Fitting a two-helix minibinder to the FlhC surface

Some protein surfaces offer a binder a clean greasy patch; this one offers a mixture. A strip of small and medium nonpolar side chains runs along the target's helices, with acidic and basic residues on its flanks and a cysteine-containing loop at one end. A binder has to bury nonpolar side chains against the strip while placing each charge beside a partner it can tolerate. Mistakes of either kind can be costly, because the two sorts of surface lie so close together.

The target is FlhC, a transcriptional activator from Nitrosomonas. In bacteria that carry it, FlhC works with FlhD to switch on flagellar genes. The binder is a 66-residue minibinder that meets the target with two helices. Every structure and every verdict below was computed from modelled interfaces, not measured at the bench, so whether any of these designs really binds is unknown.

Target, FlhC: MVATRELEKLNLAFDLLNAGLRISFVNEETLIDKRTLRLWWKEKHGRPLSKGRRLNSIQGFIKSYEIAANLSAFISLHKHLYGSDFSIKMLYRIWKEYQLTCGDLDINIAYLSLRDIRRGTVCLSYCNCCKIDFVYDAANRYTSRCPFCKNPVIKN

Starting binder: NELEEELRELIKEYYEFQKFSKKKFKELKESGASKEKIEKFQKLISKENKEFSNEFRKFRKELEKQ

In silico complex, binder last:
């Protein structure tokens, strides 16, 4: 039981690193130290873990209504399955299916969007026209209105 | 396993439906569709989203049993 659970945690950390999730996020979510993760990566791949991309916020990534809509659909799916709770395992599962169905999404952007929702620095708003939640941040023109129908947020 | 494959298929259907909805809204707006026609489509979207929510809730409950 304990050995099986620890192996499952290690396999999940491996999948997250291979998906490109930053080592600091993998460390935070799996509690496996960064030295262990780097050593494991080097042994597995024969090279050191590469530098992750600098992504300070989701605002810098959202450069179109298409990206905003896709990210909103991803976040809405997570909300359907987990409500306001967070599961790194479910994030990985949902992200992997998104990759197969919709195309590329940086897993760090997916992770940061859910983290920022939990922290309250980015909101979910609701579009009465489309009957769907979307990522809202008034400072980004692609998230200051519904990315599906482009109607503005009416509340306040 | 079978539960995971069923969830994967439901996720695919959800994403495909969202892509369809976006494309259809764009087409309706560009064609100058009437307000009534747009509202009818919005009601369809609302119904389908509610059905997806119910199905996902069932899967969440089943996954929590594991």
């Amino acid at each position: 039981m304990v050995a099986t659970r620890e192996l499952e945690k290690l396999n999940l950390a491996f999948d997250l690193l291979n998906a490109g999730l930053r080592i600091s996020f993998v460390n935070e979510e799996t509690l496996i130290d960064k030295r262990t993760l780097r050593l494991w990566w080097k042994e597995k791949h024969g090279r050191p873990l590469s530098k992750g991309r600098r992504l300070n916020s989701i605002q810098g990534f959202i450069k179109s209504y298409e990206i905003a809509a896709n990210l909103s659909a991803f976040i809405s799916l997570h909300k359907h399955l987990y409500g306001s709770d967070f599961s790194i395992k479910m994030l990985y599962r949902i992200w992997k299916e998104y990759q197969l169905t919709c195309g590329d999404l940086d897993i760090n952007i997916a992770y940061l969007s859910l983290r920022d929702i939990r922290r309250g620095t980015v909101c979910l708003s609701y579009c009465n026209c489309c009957k769907i939640d979307f990522v809202y941040d008034a400072a980004n023109r692609y998230t200051s209105r519904c990315p599906f129908c482009k109607n503005p947020v009416i509340k306040n | 396993n079978e539960l995971e494959e069923e969830l994967r298929e439901l996720i695919k259907e959800y994403y495909e439906f969202q892509k369809f909805s976006k494309k259809k809204f764009k087409e309706l707006k560009e064609s100058g569709a009437s307000k009534e026609k747009i509202e009818k489509f919005q009601k369809l979207i609302s119904k389908e989203n509610k059905e997806f929510s119910n199905e996902f809730r069932k899967f969440r409950k089943e996954l929590e049993k594991q």

In the starting model, the binder's first helix did most of the work. Its Ile11, Tyr14 and Tyr15 lay against the target's Leu77, and Tyr15 also reached Ala73, Tyr98, Thr101 and Cys102. Charged pairs surrounded this core: binder Glu4 with target Arg93, Arg8 with Glu97, and Lys22 with Glu66. On the second helix, Phe56 covered Leu77, His80 and Leu81, while Gln42, Ser46 and Asn49 met the loop and strand around Cys129 and Lys131. Each mutant below is compared with the template, meaning the best design so far.

The opening mutant combined glutamate 4 to arginine, glutamine 42 to glutamate and arginine 60 to tyrosine. It was disfavored by the calculation, so the template stayed as it was. Glu4 had paired with target Arg93, Gln42 had touched Cys129, and Arg60 had lain along Leu81 and Tyr82. The mutant could not be placed reliably, so its new contacts are unknown. Arginine at position 4 would probably repel Arg93, but the other two substitutions may share the blame.

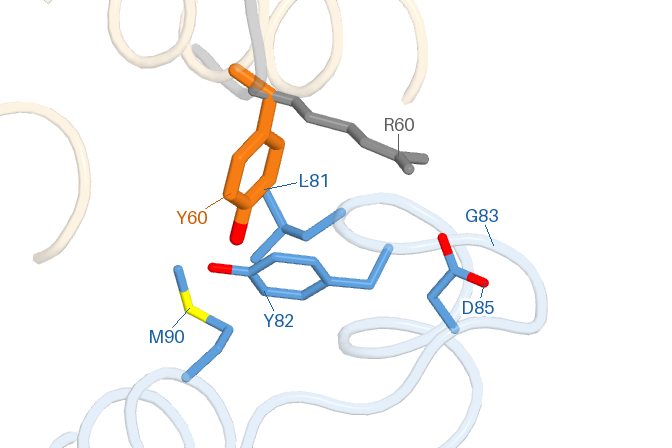
Arginine 60 to tyrosine, with the old side chain in gray, the new one in orange and target residues including Leu81 and Tyr82 in blue, the mutant laid onto the earlier design's pose. Only one of the repeated predictions is pictured each time, with dashes for its possible hydrogen bonds; the discussion ignores those that don't recur across predictions.

Next came isoleucine 11 to leucine, tyrosine 15 to phenylalanine and leucine 63 to methionine, all conservative in character. This mutant ranked lower than the template, which was kept. Ile11 had touched Leu77 and Glu97, Tyr15 had covered a broad patch from Ala73 to Cys102, and Leu63 had no steady contact. With no dependable model of the mutant, the contacts do not show which substitution mattered.

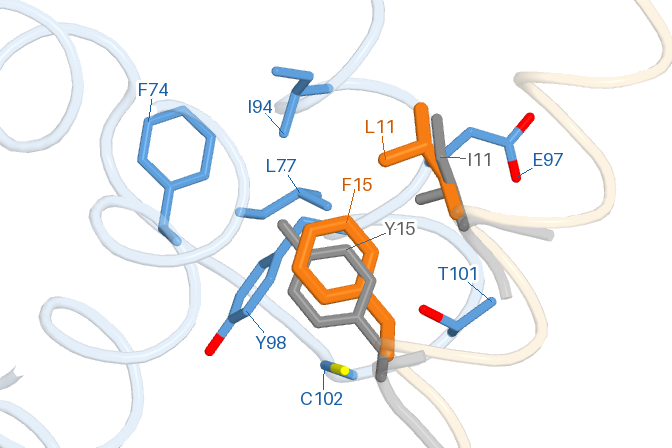
Tyrosine 15 to phenylalanine and isoleucine 11 to leucine, shown with target residues including Leu77, Glu97, Tyr98 and Cys102.

A single substitution followed: lysine 12 to tyrosine. Its predicted effect was negative, and the template was retained. Lys12 had rested against target Glu97 on the first helix. Tyrosine is bulkier and lacks lysine's positive charge, so a likely reason is the loss of a favorable charge beside that acidic residue, although the mutant's own pose was too uncertain to confirm it.

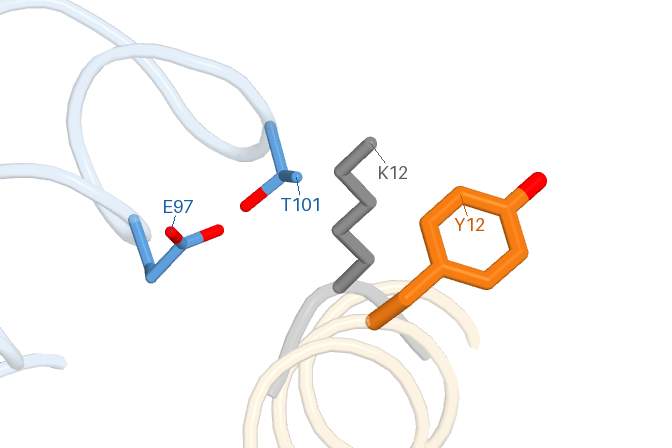
Lysine 12 to tyrosine, shown beside target residues Glu97 and Thr101.

Another mutant carried tyrosine 15 to arginine, lysine 22 to phenylalanine and glutamine 42 to lysine. Predicted binding was weaker, and nothing was carried forward. Before the change, Tyr15 sat over the central patch, Lys22 paired with Glu66, and Gln42 touched Cys129. Phenylalanine cannot replace the charge pairing with Glu66, which may have contributed, but three simultaneous changes and an unreliable pose leave the cause open.

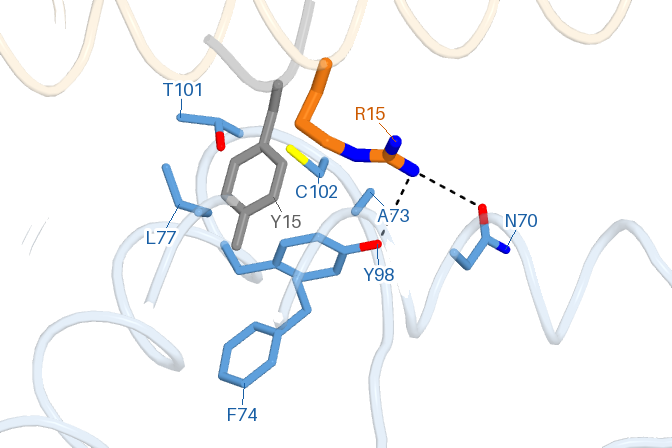
Tyrosine 15 to arginine, shown with target residues including Ala73, Leu77, Tyr98, Thr101 and Cys102.

The next trio was isoleucine 11 to phenylalanine, tyrosine 14 to tryptophan and tyrosine 15 to threonine. The calculation ranked it lower, leaving the template in place. All three positions had contacted Leu77, with Tyr14 also meeting His80 and Tyr15 spreading toward Cys102. Threonine is much smaller than tyrosine and probably covers less of that patch. The two enlarged aromatic side chains could also have interfered, and no trustworthy pose was available to separate these effects.

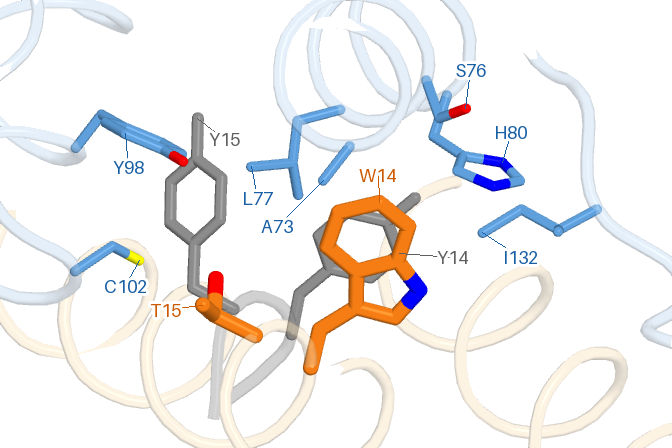
Tyrosine 15 to threonine and tyrosine 14 to tryptophan, shown with target residues including Ala73, Leu77, His80 and Cys102.

Arginine 8 to glutamate, phenylalanine 56 to lysine and arginine 60 to glutamine were then tried together. This set was predicted to be harmful, and the template did not change. Arg8 had formed a salt bridge with target Glu97, and Phe56 had covered Leu77, His80 and Leu81. Putting glutamate near Glu97 and a charged lysine over leucines are both plausible liabilities, though the model could not show where either side chain would settle.

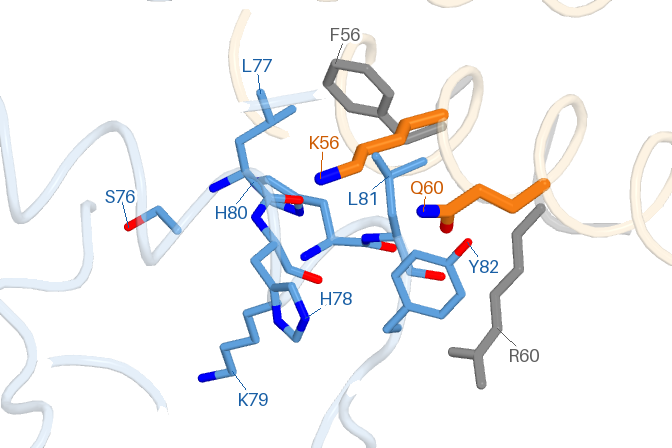
Arginine 60 to glutamine and phenylalanine 56 to lysine, laid onto the earlier design's pose near target residues including Leu77, His80, Leu81 and Tyr82.

The following mutant joined tyrosine 14 to phenylalanine, lysine 29 to glutamate and glutamine 42 to histidine. It ranked far higher and became the new template. Phe14 kept contact with Leu77 and His80 and added Ala73. Lys29 had only grazed Cys149 and Asn151, whereas Glu29 formed a salt bridge with Lys150. His42 kept Cys129 and reached Cys149 as well. Opposite charges at position 29 offer one likely reason for the gain, but this mutant alone cannot divide the credit.

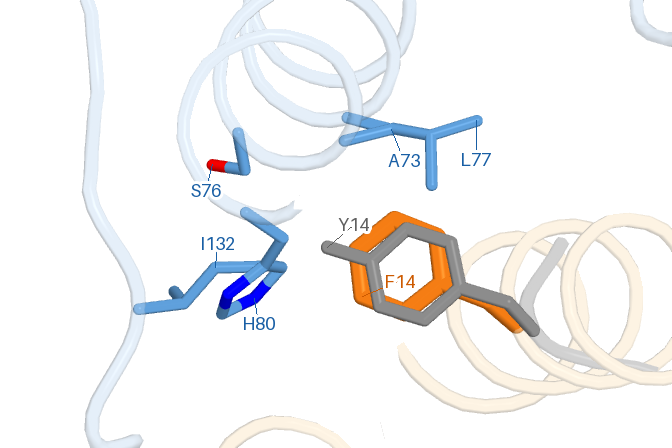
Tyrosine 14 to phenylalanine, shown with target residues Ala73, Ser76, Leu77, His80 and Ile132.

On that template, serine 46 to glutamate was tested alone. It was strongly disfavored by the calculation, so Ser46 remained. This second-helix serine made only light contact with Cys129, Cys130 and Lys131. A negative charge near Lys131 might have been expected to help, yet the prediction went the other way. The contacts do not explain why, since the mutant had no reliable pose.

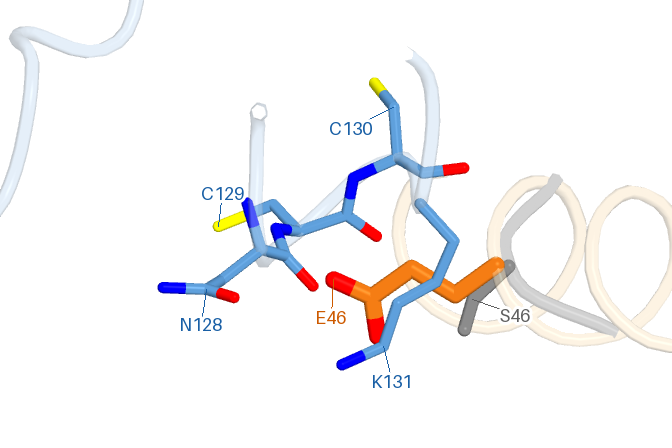
Serine 46 to glutamate, laid onto the earlier design's pose near target residues Asn128, Cys129, Cys130 and Lys131.

Glutamate 29 to lysine, also made alone, restored the starting residue at that position. Predicted binding was far weaker, and Glu29 stayed in the template. The salt bridge with target Lys150 disappeared, and Lys29 made no steady contact in its place. The likely reason is simple: glutamate attracts Lys150, while lysine carries the same charge and would be repelled. Because nothing else changed, this comparison isolates the value of Glu29 in this template.

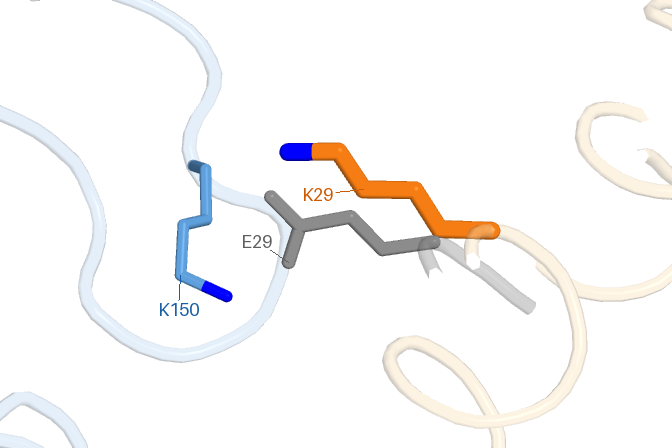
Glutamate 29 to lysine, shown beside target residue Lys150.

Tyrosine 15 to arginine returned in new company, with serine 21 to alanine and arginine 57 to lysine. The predicted effect was strongly negative, and the template held. Tyr15 was touching Leu77, Glu97, Tyr98, Thr101 and Cys102, with a hydrogen bond to the backbone of Ile94. Ser21 only brushed Phe148, and Arg57 had no steady contact. Losing Tyr15's broad contact is a reasonable suspect, but the uncertain pose and the two companions prevent a firm conclusion.

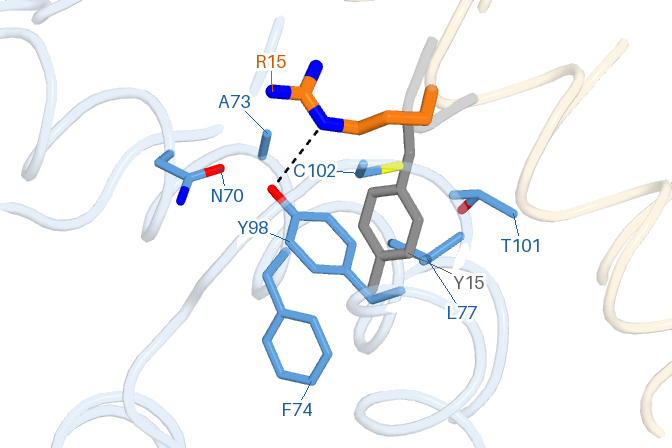
Tyrosine 15 to arginine, shown with target residues including Asn70, Leu77, Tyr98, Thr101 and Cys102.

Phenylalanine 56 to tyrosine came next, by itself. The calculation disfavored it by a wide margin, and Phe56 was kept. Phe56 lay on the second helix against Leu77, His80 and Leu81. Tyrosine keeps the aromatic ring but adds a polar hydroxyl, which probably suits this largely nonpolar pocket poorly. The mutant's pose was not dependable enough to show what the hydroxyl met.

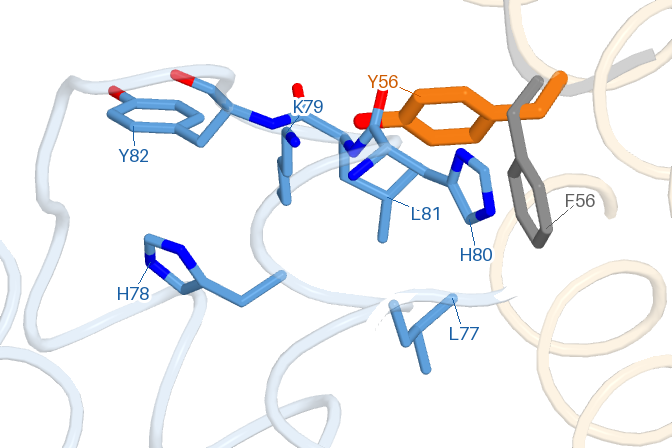
Phenylalanine 56 to tyrosine, laid onto the earlier design's pose near target residues including Leu77, His80, Leu81 and Tyr82.

Another triple mutant contained leucine 7 to histidine, phenylalanine 25 to leucine and serine 46 to aspartate. It ranked far below the template, which was left alone. Leu7 lightly touched Leu81 and Arg93, Phe25 lay against Cys130, Phe148 and Cys149, and Ser46 skirted the same loop. Leucine has no aromatic ring and may fill the space beside Phe148 less well, but no single substitution can be held responsible.

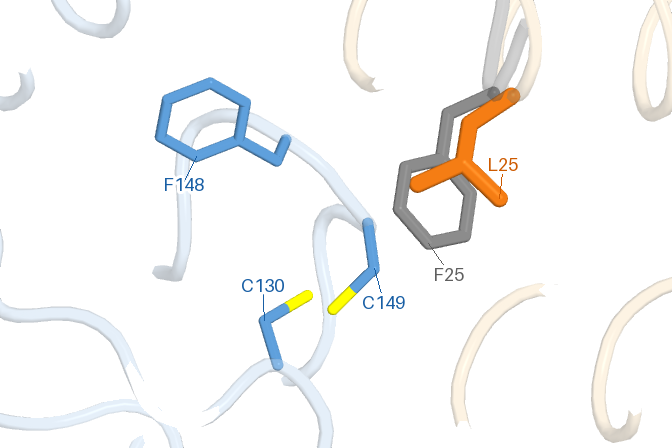
Phenylalanine 25 to leucine, laid onto the earlier design's pose near target residues Cys130, Phe148 and Cys149.

Tyrosine 15 to arginine and lysine 22 to phenylalanine were next combined with isoleucine 45 to valine. Predicted binding was stronger, and all three entered the template. Arg15 hydrogen-bonded to Thr101 and to the backbones of Tyr98 and Cys102. Phe22 gave up Lys22's salt bridge with Glu66 but rested against Tyr65, Glu66, Ala69 and Phe148. Val45 kept its contact with Cys130. Nonpolar contact at Phe22 may have repaid the lost charge pair, though the trio's gain cannot be assigned to one residue.

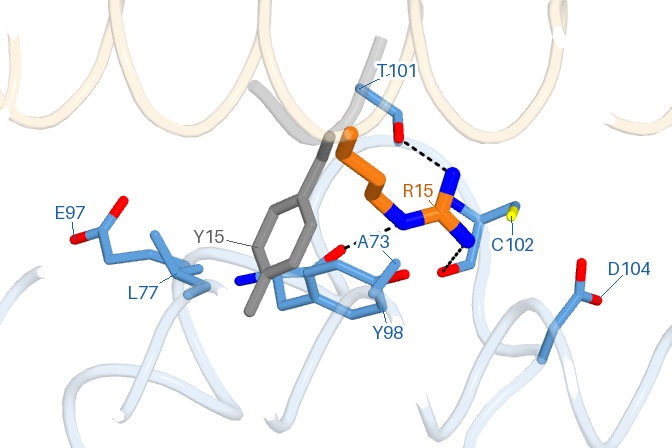
Tyrosine 15 to arginine, shown with target residues including Leu77, Glu97, Tyr98, Thr101 and Cys102.

The binder's final residue was then changed alone, glutamine 66 to glutamate. It was predicted to be harmless, with essentially no change in ranking, and it was not carried forward. Neither side chain made steady contact with the target. That distance probably explains the neutral result, even though Arg15's hydrogen bond to Thr101 was absent from the mutant's model.

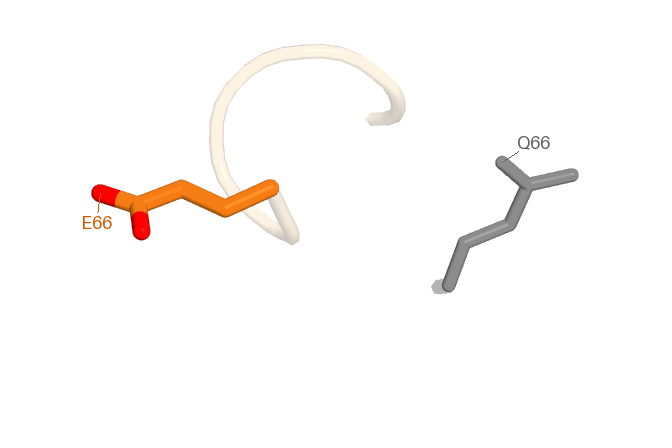
Glutamine 66 to glutamate, with the old binder laid onto the new pose and no target residue close enough to be drawn.

Serine 21 to methionine, serine 46 to glutamate and phenylalanine 56 to leucine formed the next mutant. It was disfavored, and the template was unchanged. Here the model was clear: Met21 met Phe148, Glu46 met Lys131, and Leu56 still touched Leu77, His80 and Leu81. Elsewhere, Phe14 lost His80 and Arg15 exchanged some hydrogen bonds. Leucine's lack of an aromatic ring may matter at position 56, but the preserved contacts do not settle the question.

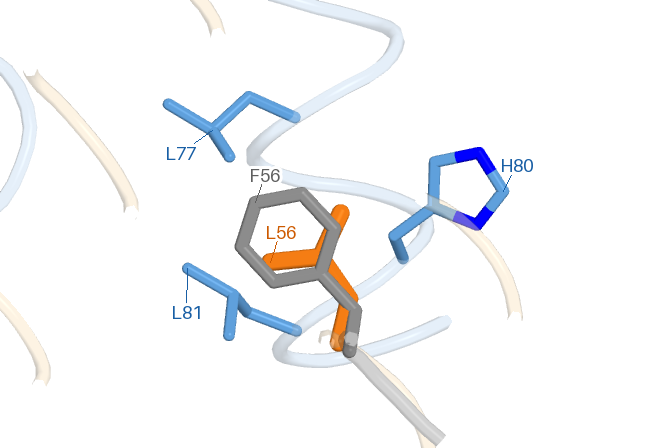
Phenylalanine 56 to leucine, shown with target residues Leu77, His80 and Leu81.

Arginine 15 to leucine was tested alone. It ranked higher, and Leu15 joined the template. Arg15's hydrogen bonds were lost, but Leu15 touched Ala73, Leu77, Tyr98, Thr101 and Cys102, and nearby Lys19 regained Cys102. A compact nonpolar side chain probably suits this patch better than a charged one. The gain came despite Arg8 now lying near the like-charged Arg93 and Phe14 losing contact with Ala73.

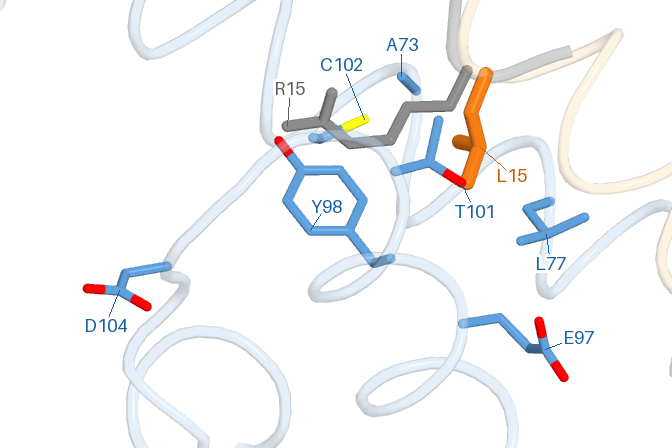
Arginine 15 to leucine, shown with target residues including Ala73, Leu77, Tyr98, Thr101 and Cys102.

That mutant is the overall best, ranking far above the starting design in predicted binding. It differs at six positions: Phe14, Leu15, Phe22, Glu29, His42 and Val45.

Final binder: NELEEELRELIKEFLEFQKFSFKKFKELEESGASKEKIEKFHKLVSKENKEFSNEFRKFRKELEKQ

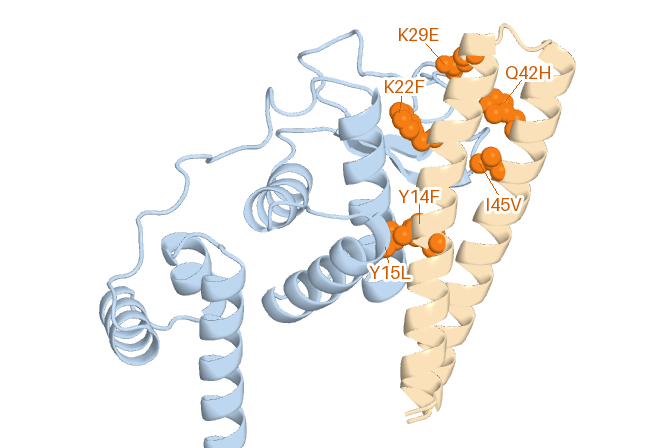
The whole final complex, with the target in pale blue, the binder in pale orange and the side chains that differ from the start as orange spheres.

What does this target want from a binder? The predictions favor a nonpolar core on the first helix, facing Ala73, Leu77 and Cys102. Leucine at position 15 has the clearest support, because it beat arginine alone; it was never compared directly with tyrosine, and phenylalanine there appeared only in a losing combination. Ile11 and Phe14 complete this core, though their alternatives were tested only in groups. Phe22 is promising beside Ala69 and Phe148, but it appeared in both a losing and a winning set.

On the second helix, position 56 should stay phenylalanine. Tyrosine failed alone, and lysine and leucine failed in combinations. Around the rim, charge should be matched to the target: Glu29 opposite Lys150 has direct support, although that contact is not prominent in the final model, and Lys12 near Glu97 was preferred to tyrosine. Keeping Glu4 near Arg93 and Arg8 near Glu97 is sensible, with less certainty. At the cysteine loop, His42 and Val45 came in with favorable groups, so their separate value is unknown.

The main things to avoid are like charges facing each other, polar additions at position 56 and acidic residues at position 46. That last warning matters because Lys131 is close by: every acidic substitution there lost, including one alone, so a nearby opposite charge is not enough to predict a gain.